# Fitting a nanobody to a mixed polar and nonpolar surface

How can a binder cover greasy side chains without stranding the polar groups beside them? Burying hydrocarbon is generally favorable, but charges and amides stripped of water need new partners. That is the problem on this nicotinamide-nucleotide amidohydrolase family protein from an Actinomycetota bacterium, where helices, a strand and loops bring both kinds of residue together.

Target sequence: MTEPSVATALIDSLRQSGLKLAVAESLTGGQVAAAIVDVPGASDVFLGGVVAYATAAKTGMLGLSPALLESRGAVDADVAAEMARSCAERFATSCGVSKDRVLGLSSTGVAGPASQDGKPAGTVYVAACLGESIQVLDFHFEGDRNQVREQATQSALGLAVSLLRQL

Starting nanobody (VHH): EVQLVESGGGLVQPGGSLRLSCVGSGRISEFFAMGWYRQAPGQEPEFLARIFMYNFAIYADSVKGRFTISRDLAKSTVYLQMDYLKPEDTAVYYCNAQVLEGSRHAWGQGTQVTVSS

Folding the sequences together gives this model.
């Protein structure tokens, strides 16, 4: 017997809390959303997600400040925080749900093998936003490109679970 | 405050096995990810394995297939099972945990593993 997946745990916690989920992904390329929808019953809580892979897409799809992105680059703690905040707000508005009831979750980083924005491969930020609360975690993962993306996916989902345990 | 204490190190012959333990104090739910590193004299620390919430684990290529990381939440403990040990595995082994508060890392004091005839 094994523990449930982190995605199953997240969905169960969201359901018990009466909360919805929206995700904004960059380096993970949709893996976070895919892990969520793998769980039967995900539609009870999951509103959807955006893969804002290009830097310009973070402005165009998520409304991030061009000045922030120019000064900090796409791989940055504040960028991760704004991605999470914006996706929660936008999905809440689009789906007719109170923003205070939508958990926003984001990932951005350098999967490698090359560095980006002066940051080495394995540099990852994940963020979660619920209401006025935003939490960001930073990581320096080891491994190849896909292992970095997998760790980022697990870390984003884990942050969401951990945030909900504190409620 | 999170504190980590490693144990289980010692002297073992080549081909042998050891199981390292790392006991964490404080709330285990605050441990986001836990892992093992080692450092031989005169070398930089080497990543070995990391385990995340809900048992997703990754391994460095150098130890994949020989080392297994696991955890017991009830005991606030992470383990490193080391099989088929070689002289090159001789090092001080450190446990690491990343906690939610401030994205901080906690480190243990280390436990010596010596693989020798």
């Amino acid at each position: 017997m094994t523990e449930p997946s982190v995605a199953t745990a997240l969905i169960d916690s969201l359901r018990q809390s009466g909360l919805k989920l929206a995700v904004a992904e960059s380096l993970t390329g949709g893996q976070v959303a895919a892990a969520i929808v793998d769980v039967p019953g995900a539609s009870d809580v999951f509103l959807g997600g955006v893969v804002a892979y290009a830097t310009a897409a973070k402005t165009g799809m998520l409304g991030l400040s061009p000045a922030l992105l120019e000064s900090r680059g796409a791989v940055d703690a504040d960028v991760a925080a704004e991605m999470a905040r914006s996706c929660a707000e936008r999905f809440a508005t689009s789906c007719g749900v109170s923003k205070d009831r939508v958990l926003g979750l984001s990932s951005t980083g350098v999967a490698g093998p090359a560095s980006q924005d002066g940051k080495p491969a394995g540099t990852v930020y994940v963020a979660a936003c619920l209401g006025e609360s935003i939490q960001v975690l930073d990581f320096h993962f080891e491994g190849d490109r896909n292992q970095v993306r997998e760790q980022a996916t697990q870390s984003a989902l884990g942050l969401a679970v951990s945030l909900l345990r504190q409620l | 405050e999170v504190q980590l204490v490693e144990s289980g190190g010692g002297l073992v012959q080549p081909g042998g096995s050891l199981r390292l333990s790392c006991v964490g104090s404080g709330r285990i739910s605050e441990f986001f990810a836990m892992g093992w590193y080692r450092q031989a004299p005169g070398q930089e620390p080497e990543f070995l394995a990391r385990i995340f919430m809900y048992n997703f684990a990754i391994y460095a290529d150098s130890v994949k297939g020989r080392f297994t990381i696991s955890r017991d939440l009830a005991k606030s403990t992470v383990y490193l099972q080391m099989d088929y040990l070689k002289p090159e595995d001789t090092a001080v082994y450190y446990c690491n945990a990343q906690v939610l508060e401030g994205s901080r890392h906690a480190w243990g004091q280390g436990t010596q593993v010596t693989v020798s005839s």

Numbering runs sequentially along each chain, without an antibody scheme. All structures and binding outcomes here are computed, not measured. Every change is in the nanobody, and each variant is compared with the current lead, initially the starting design.

## 1. What happens with R50Q, Y54N, I58Q and Q98E?

Prediction: The set is predicted to be very harmful. No reliable pose emerges, so only the old contacts offer clues. In CDR2, R50 forms a salt bridge with target E142, I58 touches target Q151, and Y54 covers the target's N-terminal region while hydrogen bonding to its R165. Losing both charge pairing and nonpolar bulk may be costly.

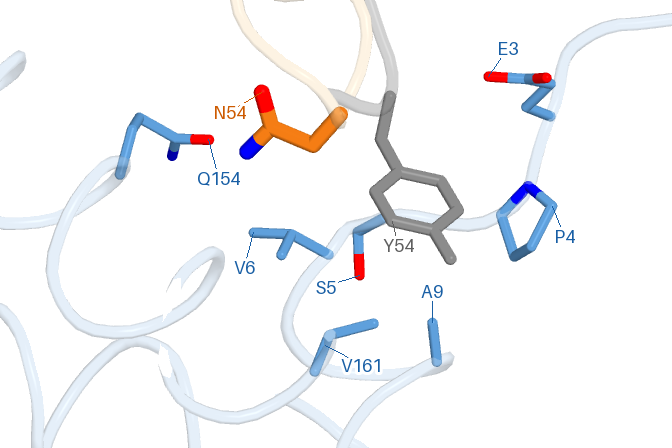
Y54N laid onto the earlier pose near target P4, V6 and A9, with the old side chain gray, the new one orange and target residues blue. Throughout, dashed lines are the polar contacts of just the one model drawn; the description keeps to bonds found in a majority of the models.

## 2. How do F52L, M53A, Y54D and L100Y fare?

Prediction: This variant is a much poorer predicted binder, and its placement is uncertain. In the lead, F52 rests against target F141 and Q151, M53 against target G158 and V161, and CDR3's L100 against target L137. Shrinking three consecutive CDR2 residues plausibly removes much of the fit.

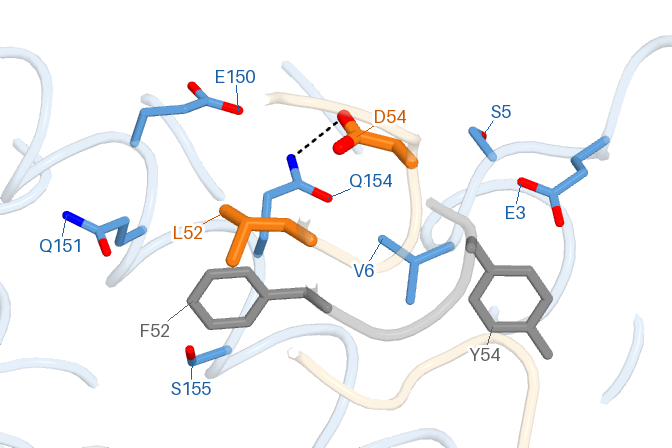
Y54D and F52L with target V6, Q151, Q154 and S155.

## 3. What about Y54K with Q98R?

Prediction: The pair is computed to be strongly unfavorable, leaving no trustworthy pose. Lysine would put positive charge where tyrosine meets target V6, A9 and the positive R165. Arginine might also disrupt the hydrogen bond from CDR3's Q98 to the backbone of target D138.

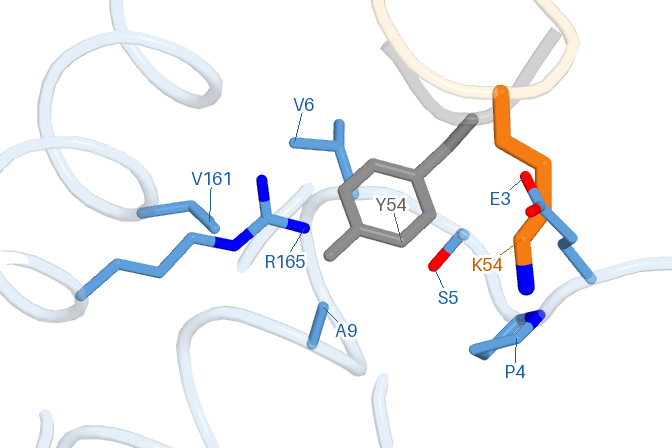
Y54K laid onto the earlier pose near target V6, A9 and R165.

## 4. What follows from Y54N and N55G?

Prediction: Together they are predicted to diminish binding greatly. The complex cannot be modelled with confidence. Asparagine offers little to replace Y54's broad ring, and glycine lacks the side chain of N55, which hydrogen bonds to target E3.

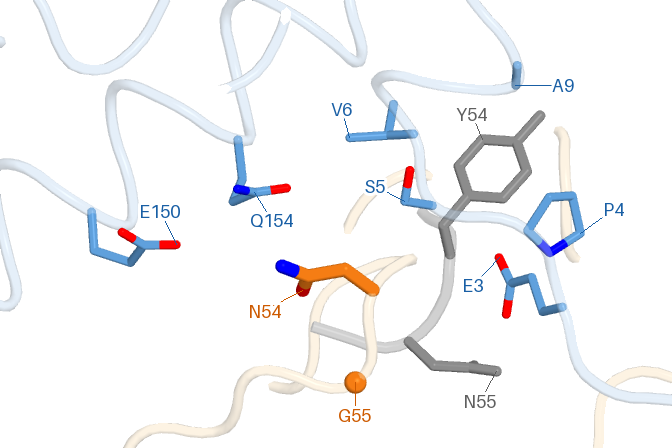
Y54N and N55G with target E3, P4, V6 and A9.

## 5. How does the design respond to E30D and A33I?

Prediction: The variant is a far better predicted binder and becomes the current lead. In CDR1, I33 reaches F139 on the target's strand, where alanine makes no lasting contact. R50 also gains contact with target F141, while Y54 slips off target E3 and L100 off target L137. Position 30 stays clear of the target, so added nonpolar packing is the likelier cause, although neither change is tested alone.

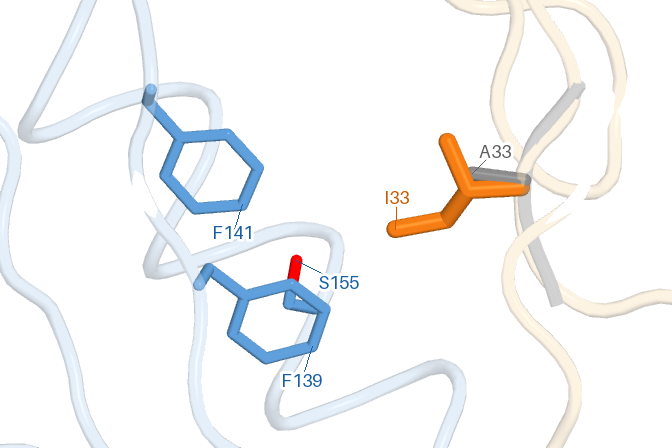
A33I with target F139, F141 and S155.

## 6. What do F32Y and I33R do?

Prediction: These CDR1 changes are predicted to be very harmful. Y32 hydrogen bonds to the backbone of target S155 but loses phenylalanine's contacts with target L137 and L159. R33 touches target F139 and F141 and pairs with target E142, while R50 loses its hold on target F141 and Q151. The new arginine may be crowding the existing one.

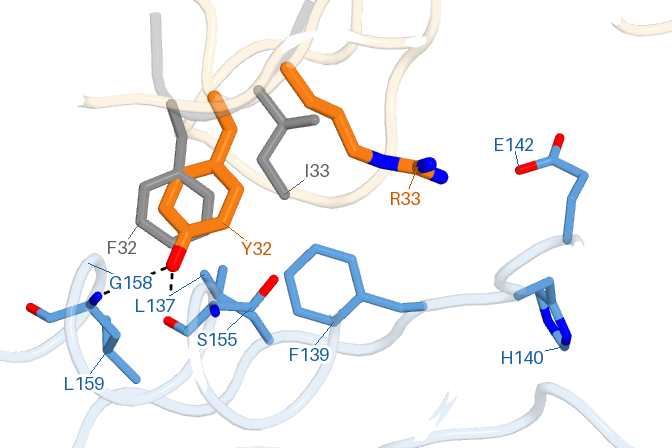
F32Y and I33R with target L137, F139, E142 and S155.

## 7. What comes of R50K and Y54P?

Prediction: Binding is predicted to diminish sharply. K50 keeps the salt bridge to target E142 but lacks arginine's contact with target F141 and hydrogen bond to target Q151, suggesting that charge is only part of R50's role. P54 merely grazes target E3 and P4, giving up tyrosine's contacts with target V6, A9 and R165.

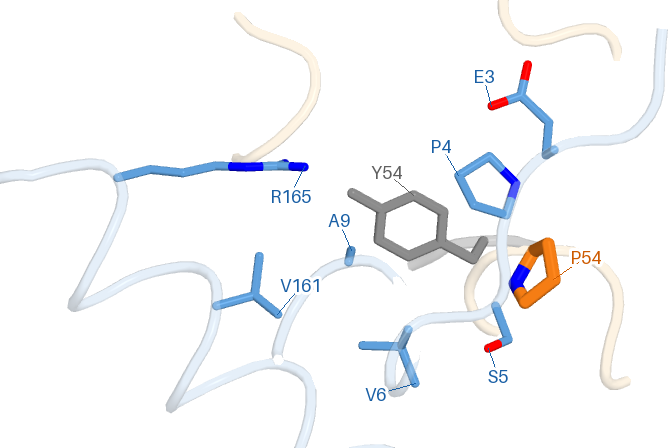
Y54P with target E3, P4, V6, A9 and R165.

## 8. How do Y54L and L100W compare with the lead?

Prediction: They are computed to be highly unfavorable, and no dependable pose results. Leucine keeps position 54 nonpolar but cannot hydrogen bond to target R165. Tryptophan may be too bulky where L100 lies against target Q135 and S162.

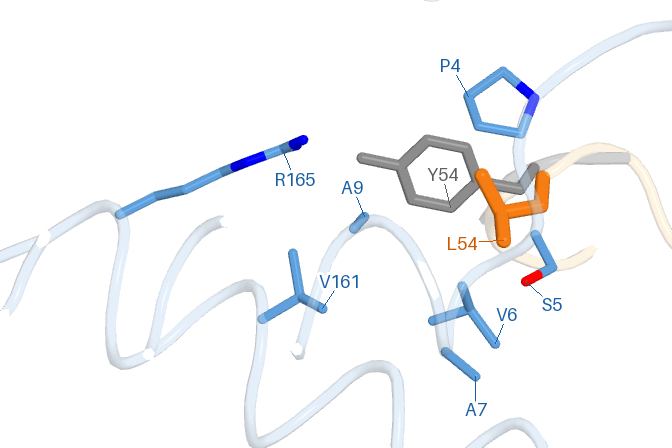
Y54L laid onto the earlier pose near target P4, V6, A9 and R165.

## 9. What is the effect of A57T, V99D and G102S?

Prediction: The trio is predicted to be helpful and is carried into the current lead. T57 in CDR2 and D99 in CDR3 make no steady target contact, and S102 only brushes target Q135 and L137. Elsewhere, L100 gains target L137 and F139, and Y59's backbone hydrogen bonds to target Q147. The benefit may be indirect, through how the loops settle.

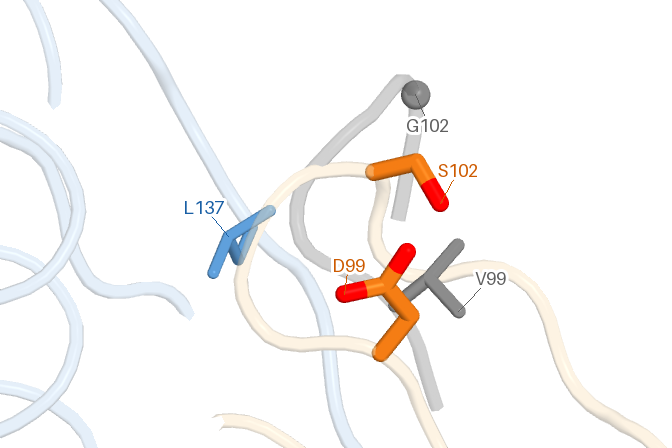
G102S and V99D with target L137.

## 10. Where do R27W, F31M, F52W and Y54D take the design?

Prediction: They give a much poorer predicted binder. W27 stays off the target, and M31 keeps phenylalanine's partners. W52 hydrogen bonds to target S155 but leaves target F141, while D54 bonds to the backbone of target V6 but leaves target P4 and A9. These polar gains, plus a salt bridge from D30 to target R165, apparently fail to repay the lost packing.

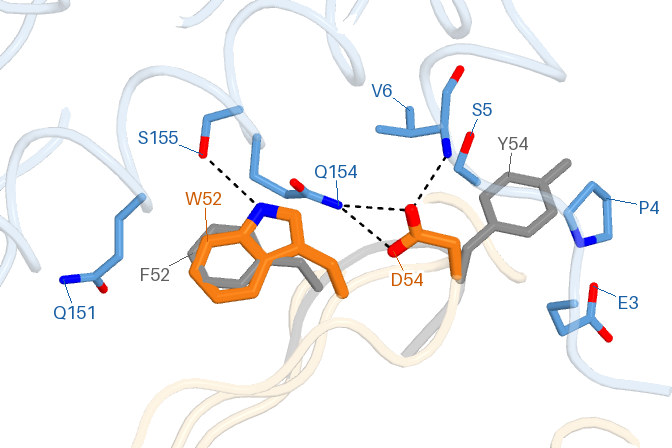
Y54D and F52W with target P4, V6, Q151 and S155.

## 11. What happens with Y54K, Y59L and L100T?

Prediction: The combination is predicted to be severely harmful, with no credible pose. Besides replacing Y54's ring with a charged chain, it puts a smaller, more polar residue where L100 covers target L137, F139 and G158. Y59 bonds through its backbone, so that change is harder to interpret.

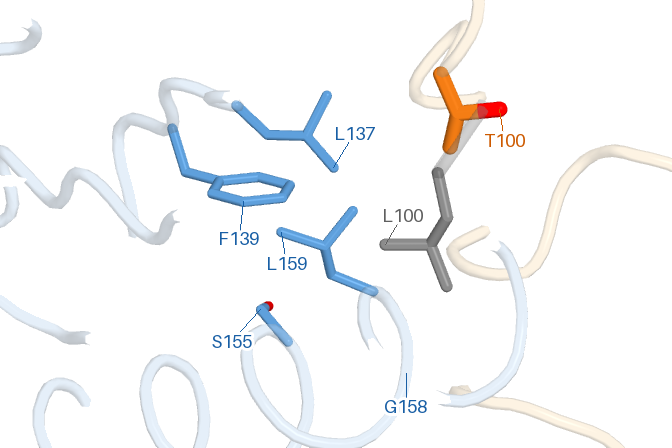
L100T laid onto the earlier pose near target L137, F139 and G158.

## 12. How do Y54L, Q98M and S102A perform?

Prediction: This set is computed to be very unfavorable. L54 touches target S5 and V6 but misses P4 and A9, so hydrophobicity alone seems insufficient. M98 keeps target F139 but drops the hydrogen bond to target D138's backbone, and A102 loses serine's faint contacts. S103 trades a bond to target D138 for one to target Q135.

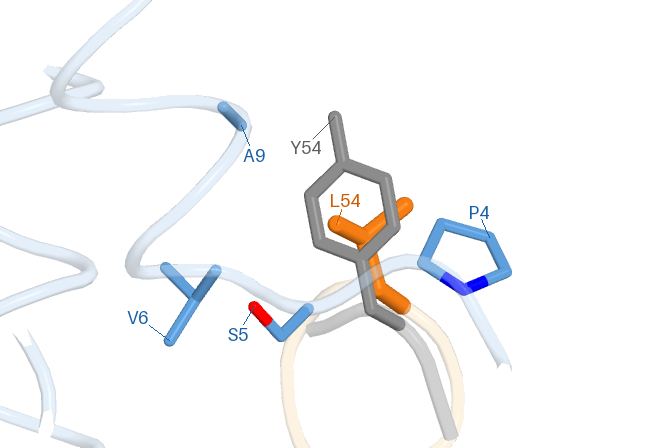
Y54L with target P4, S5, V6 and A9.

## 13. What about Y54L, L100D and S103M?

Prediction: A large drop in binding is predicted. L54 retains only target V6. D100 hydrogen bonds to target Q135 and S162 but abandons leucine's nonpolar patch. M103 lies along the target's strand without serine's hydrogen bonds to target D138. Both CDR2 and CDR3 appear less well matched to their surroundings.

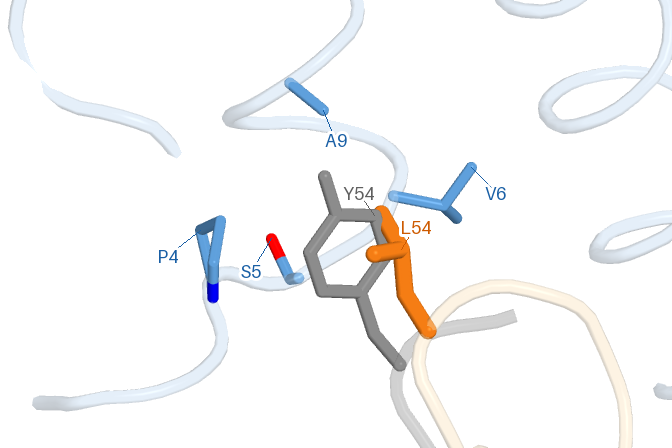
Y54L with target P4, S5, V6 and A9.

## 14. What follows from F52D, Y59T and L100P?

Prediction: The result is a far poorer predicted binder whose position is unresolved. Aspartate would place a charge where F52 meets target F141, Q151 and Q154. Proline restricts the backbone and may pull CDR3 away from target L137 and F139.

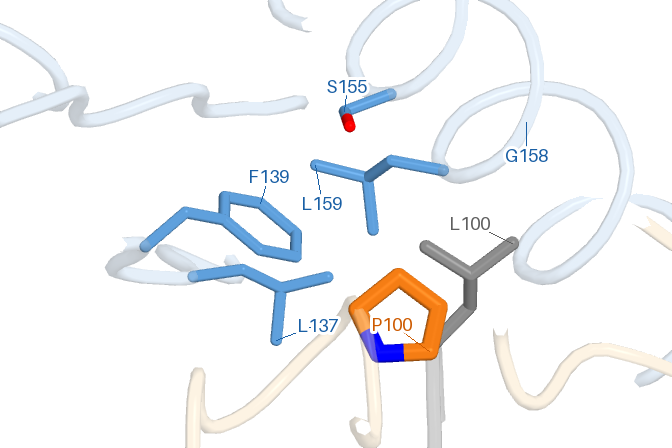
L100P laid onto the earlier pose near target L137, F139 and G158.

## 15. What do R50F and L100Y bring?

Prediction: The pair is predicted to be very harmful. F50 touches target E142 but cannot pair with its charge, and framework Y37 also loses its hydrogen bond to that glutamate. Y100 keeps target L137 and F139 and exchanges target G158 for S155. The pose shifts, perhaps reflecting the lost polar anchor, the added bulk or both.

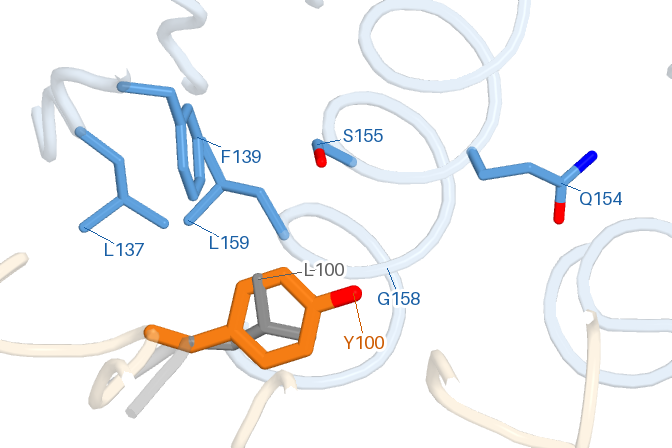
L100Y with target L137, F139, S155 and G158.

## 16. How do F32Y, Q98N, E101R and R104G fare?

Prediction: They are predicted to boost binding, and the variant becomes the current lead. R101 keeps a backbone hydrogen bond to target Q135 and adds contact with target Q166. N98 retains target F139 but loses the bond to target D138. L100 leaves target L137 and F139 and bonds through its backbone to target S162. Positions 32 and 104 make no steady target contact before or after, which may be why F32Y is tolerated here. These mixed contacts do not clearly explain the gain.

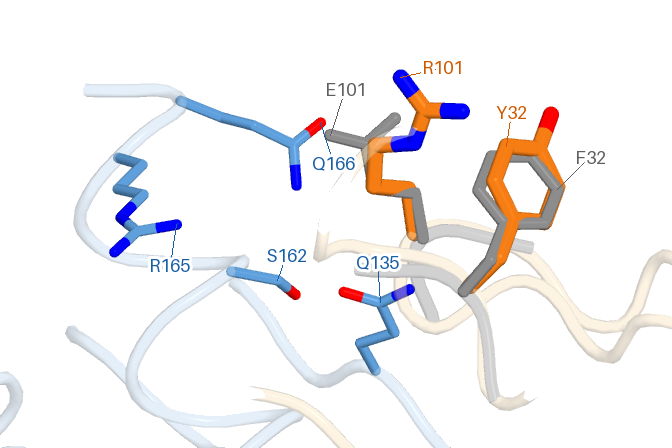
E101R and F32Y with target Q135, S162, R165 and Q166.

## 17. What is the effect of F52Y and F56Y?

Prediction: The two are computed to be strongly unfavorable, and no convincing pose forms. Each adds only a hydroxyl, but F52 sits against target F141, Q151 and Q154, and F56 against target E150 and Q154. At least one site may lack room or a partner for that group.

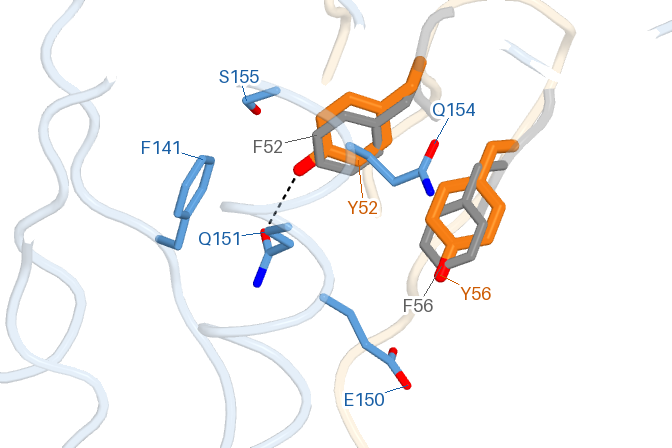
F52Y and F56Y with target F141, E150, Q151 and Q154.

## 18. What comes of F31T, I33F, M53L and F56T?

Prediction: The variant is a much poorer predicted binder. F33 adds target F141 to its contacts, but T31 loses target R165, L53 loses target V6 and V161, and T56 loses target E150. The shorter side chains probably sacrifice more helix coverage than the new ring recovers.

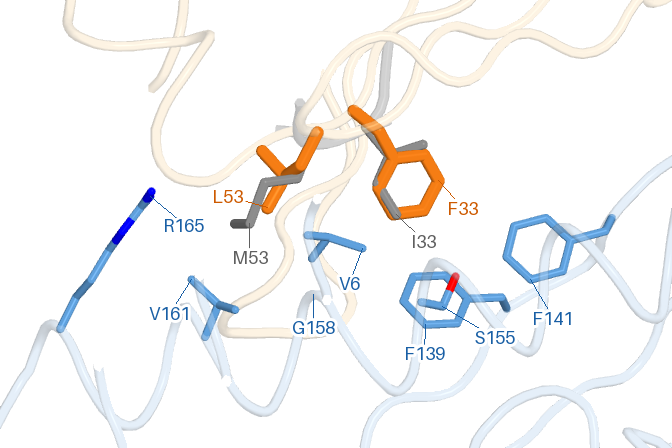
M53L and I33F with target V6, F139, F141 and V161.

## What does this target want from a binder?

The best design is variant 16, a far better predicted binder than the start, with a confidently modelled interface. It carries E30D, F32Y, A33I, A57T, Q98N, V99D, E101R, G102S and R104G.

Final sequence: EVQLVESGGGLVQPGGSLRLSCVGSGRISDFYIMGWYRQAPGQEPEFLARIFMYNFTIYADSVKGRFTISRDLAKSTVYLQMDYLKPEDTAVYYCNANDLRSSGHAWGQGTQVTVSS

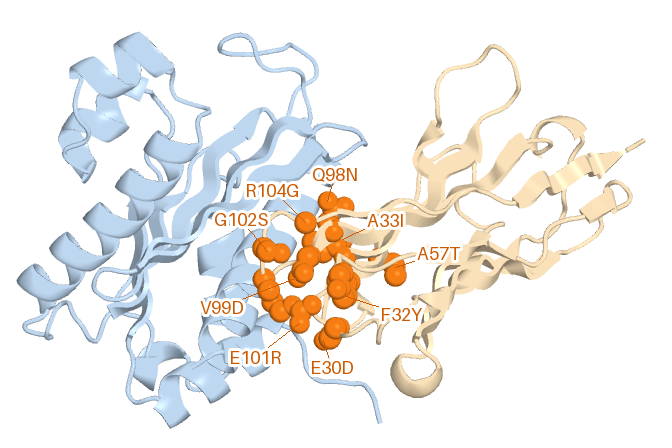
The whole final complex, with the target pale blue, the binder pale orange and side chains that differ from the start as orange spheres.

Since changes always come in groups, individual preferences are inferences. The predictions favor keeping CDR2's large side chains: Y54 over target P4, V6 and A9, F52 against target F141, M53 reaching target V161, and F56 along the C-terminal helix. They also favor R50, which combines packing with a salt bridge to target E142 and a hydrogen bond to target Q151.

In CDR1, they favor nonpolar I33 against target F139 and aromatic F31 beside target R165. In CDR3, they favor L100 near target G158, with the backbones of L100 and R101 bonding to target S162 and Q135, respectively.

They weigh against shrinking or charging the nonpolar contacts, replacing R50, Y54 or L100 with any of the residues tried, and adding hydroxyls to F52 and F56 together.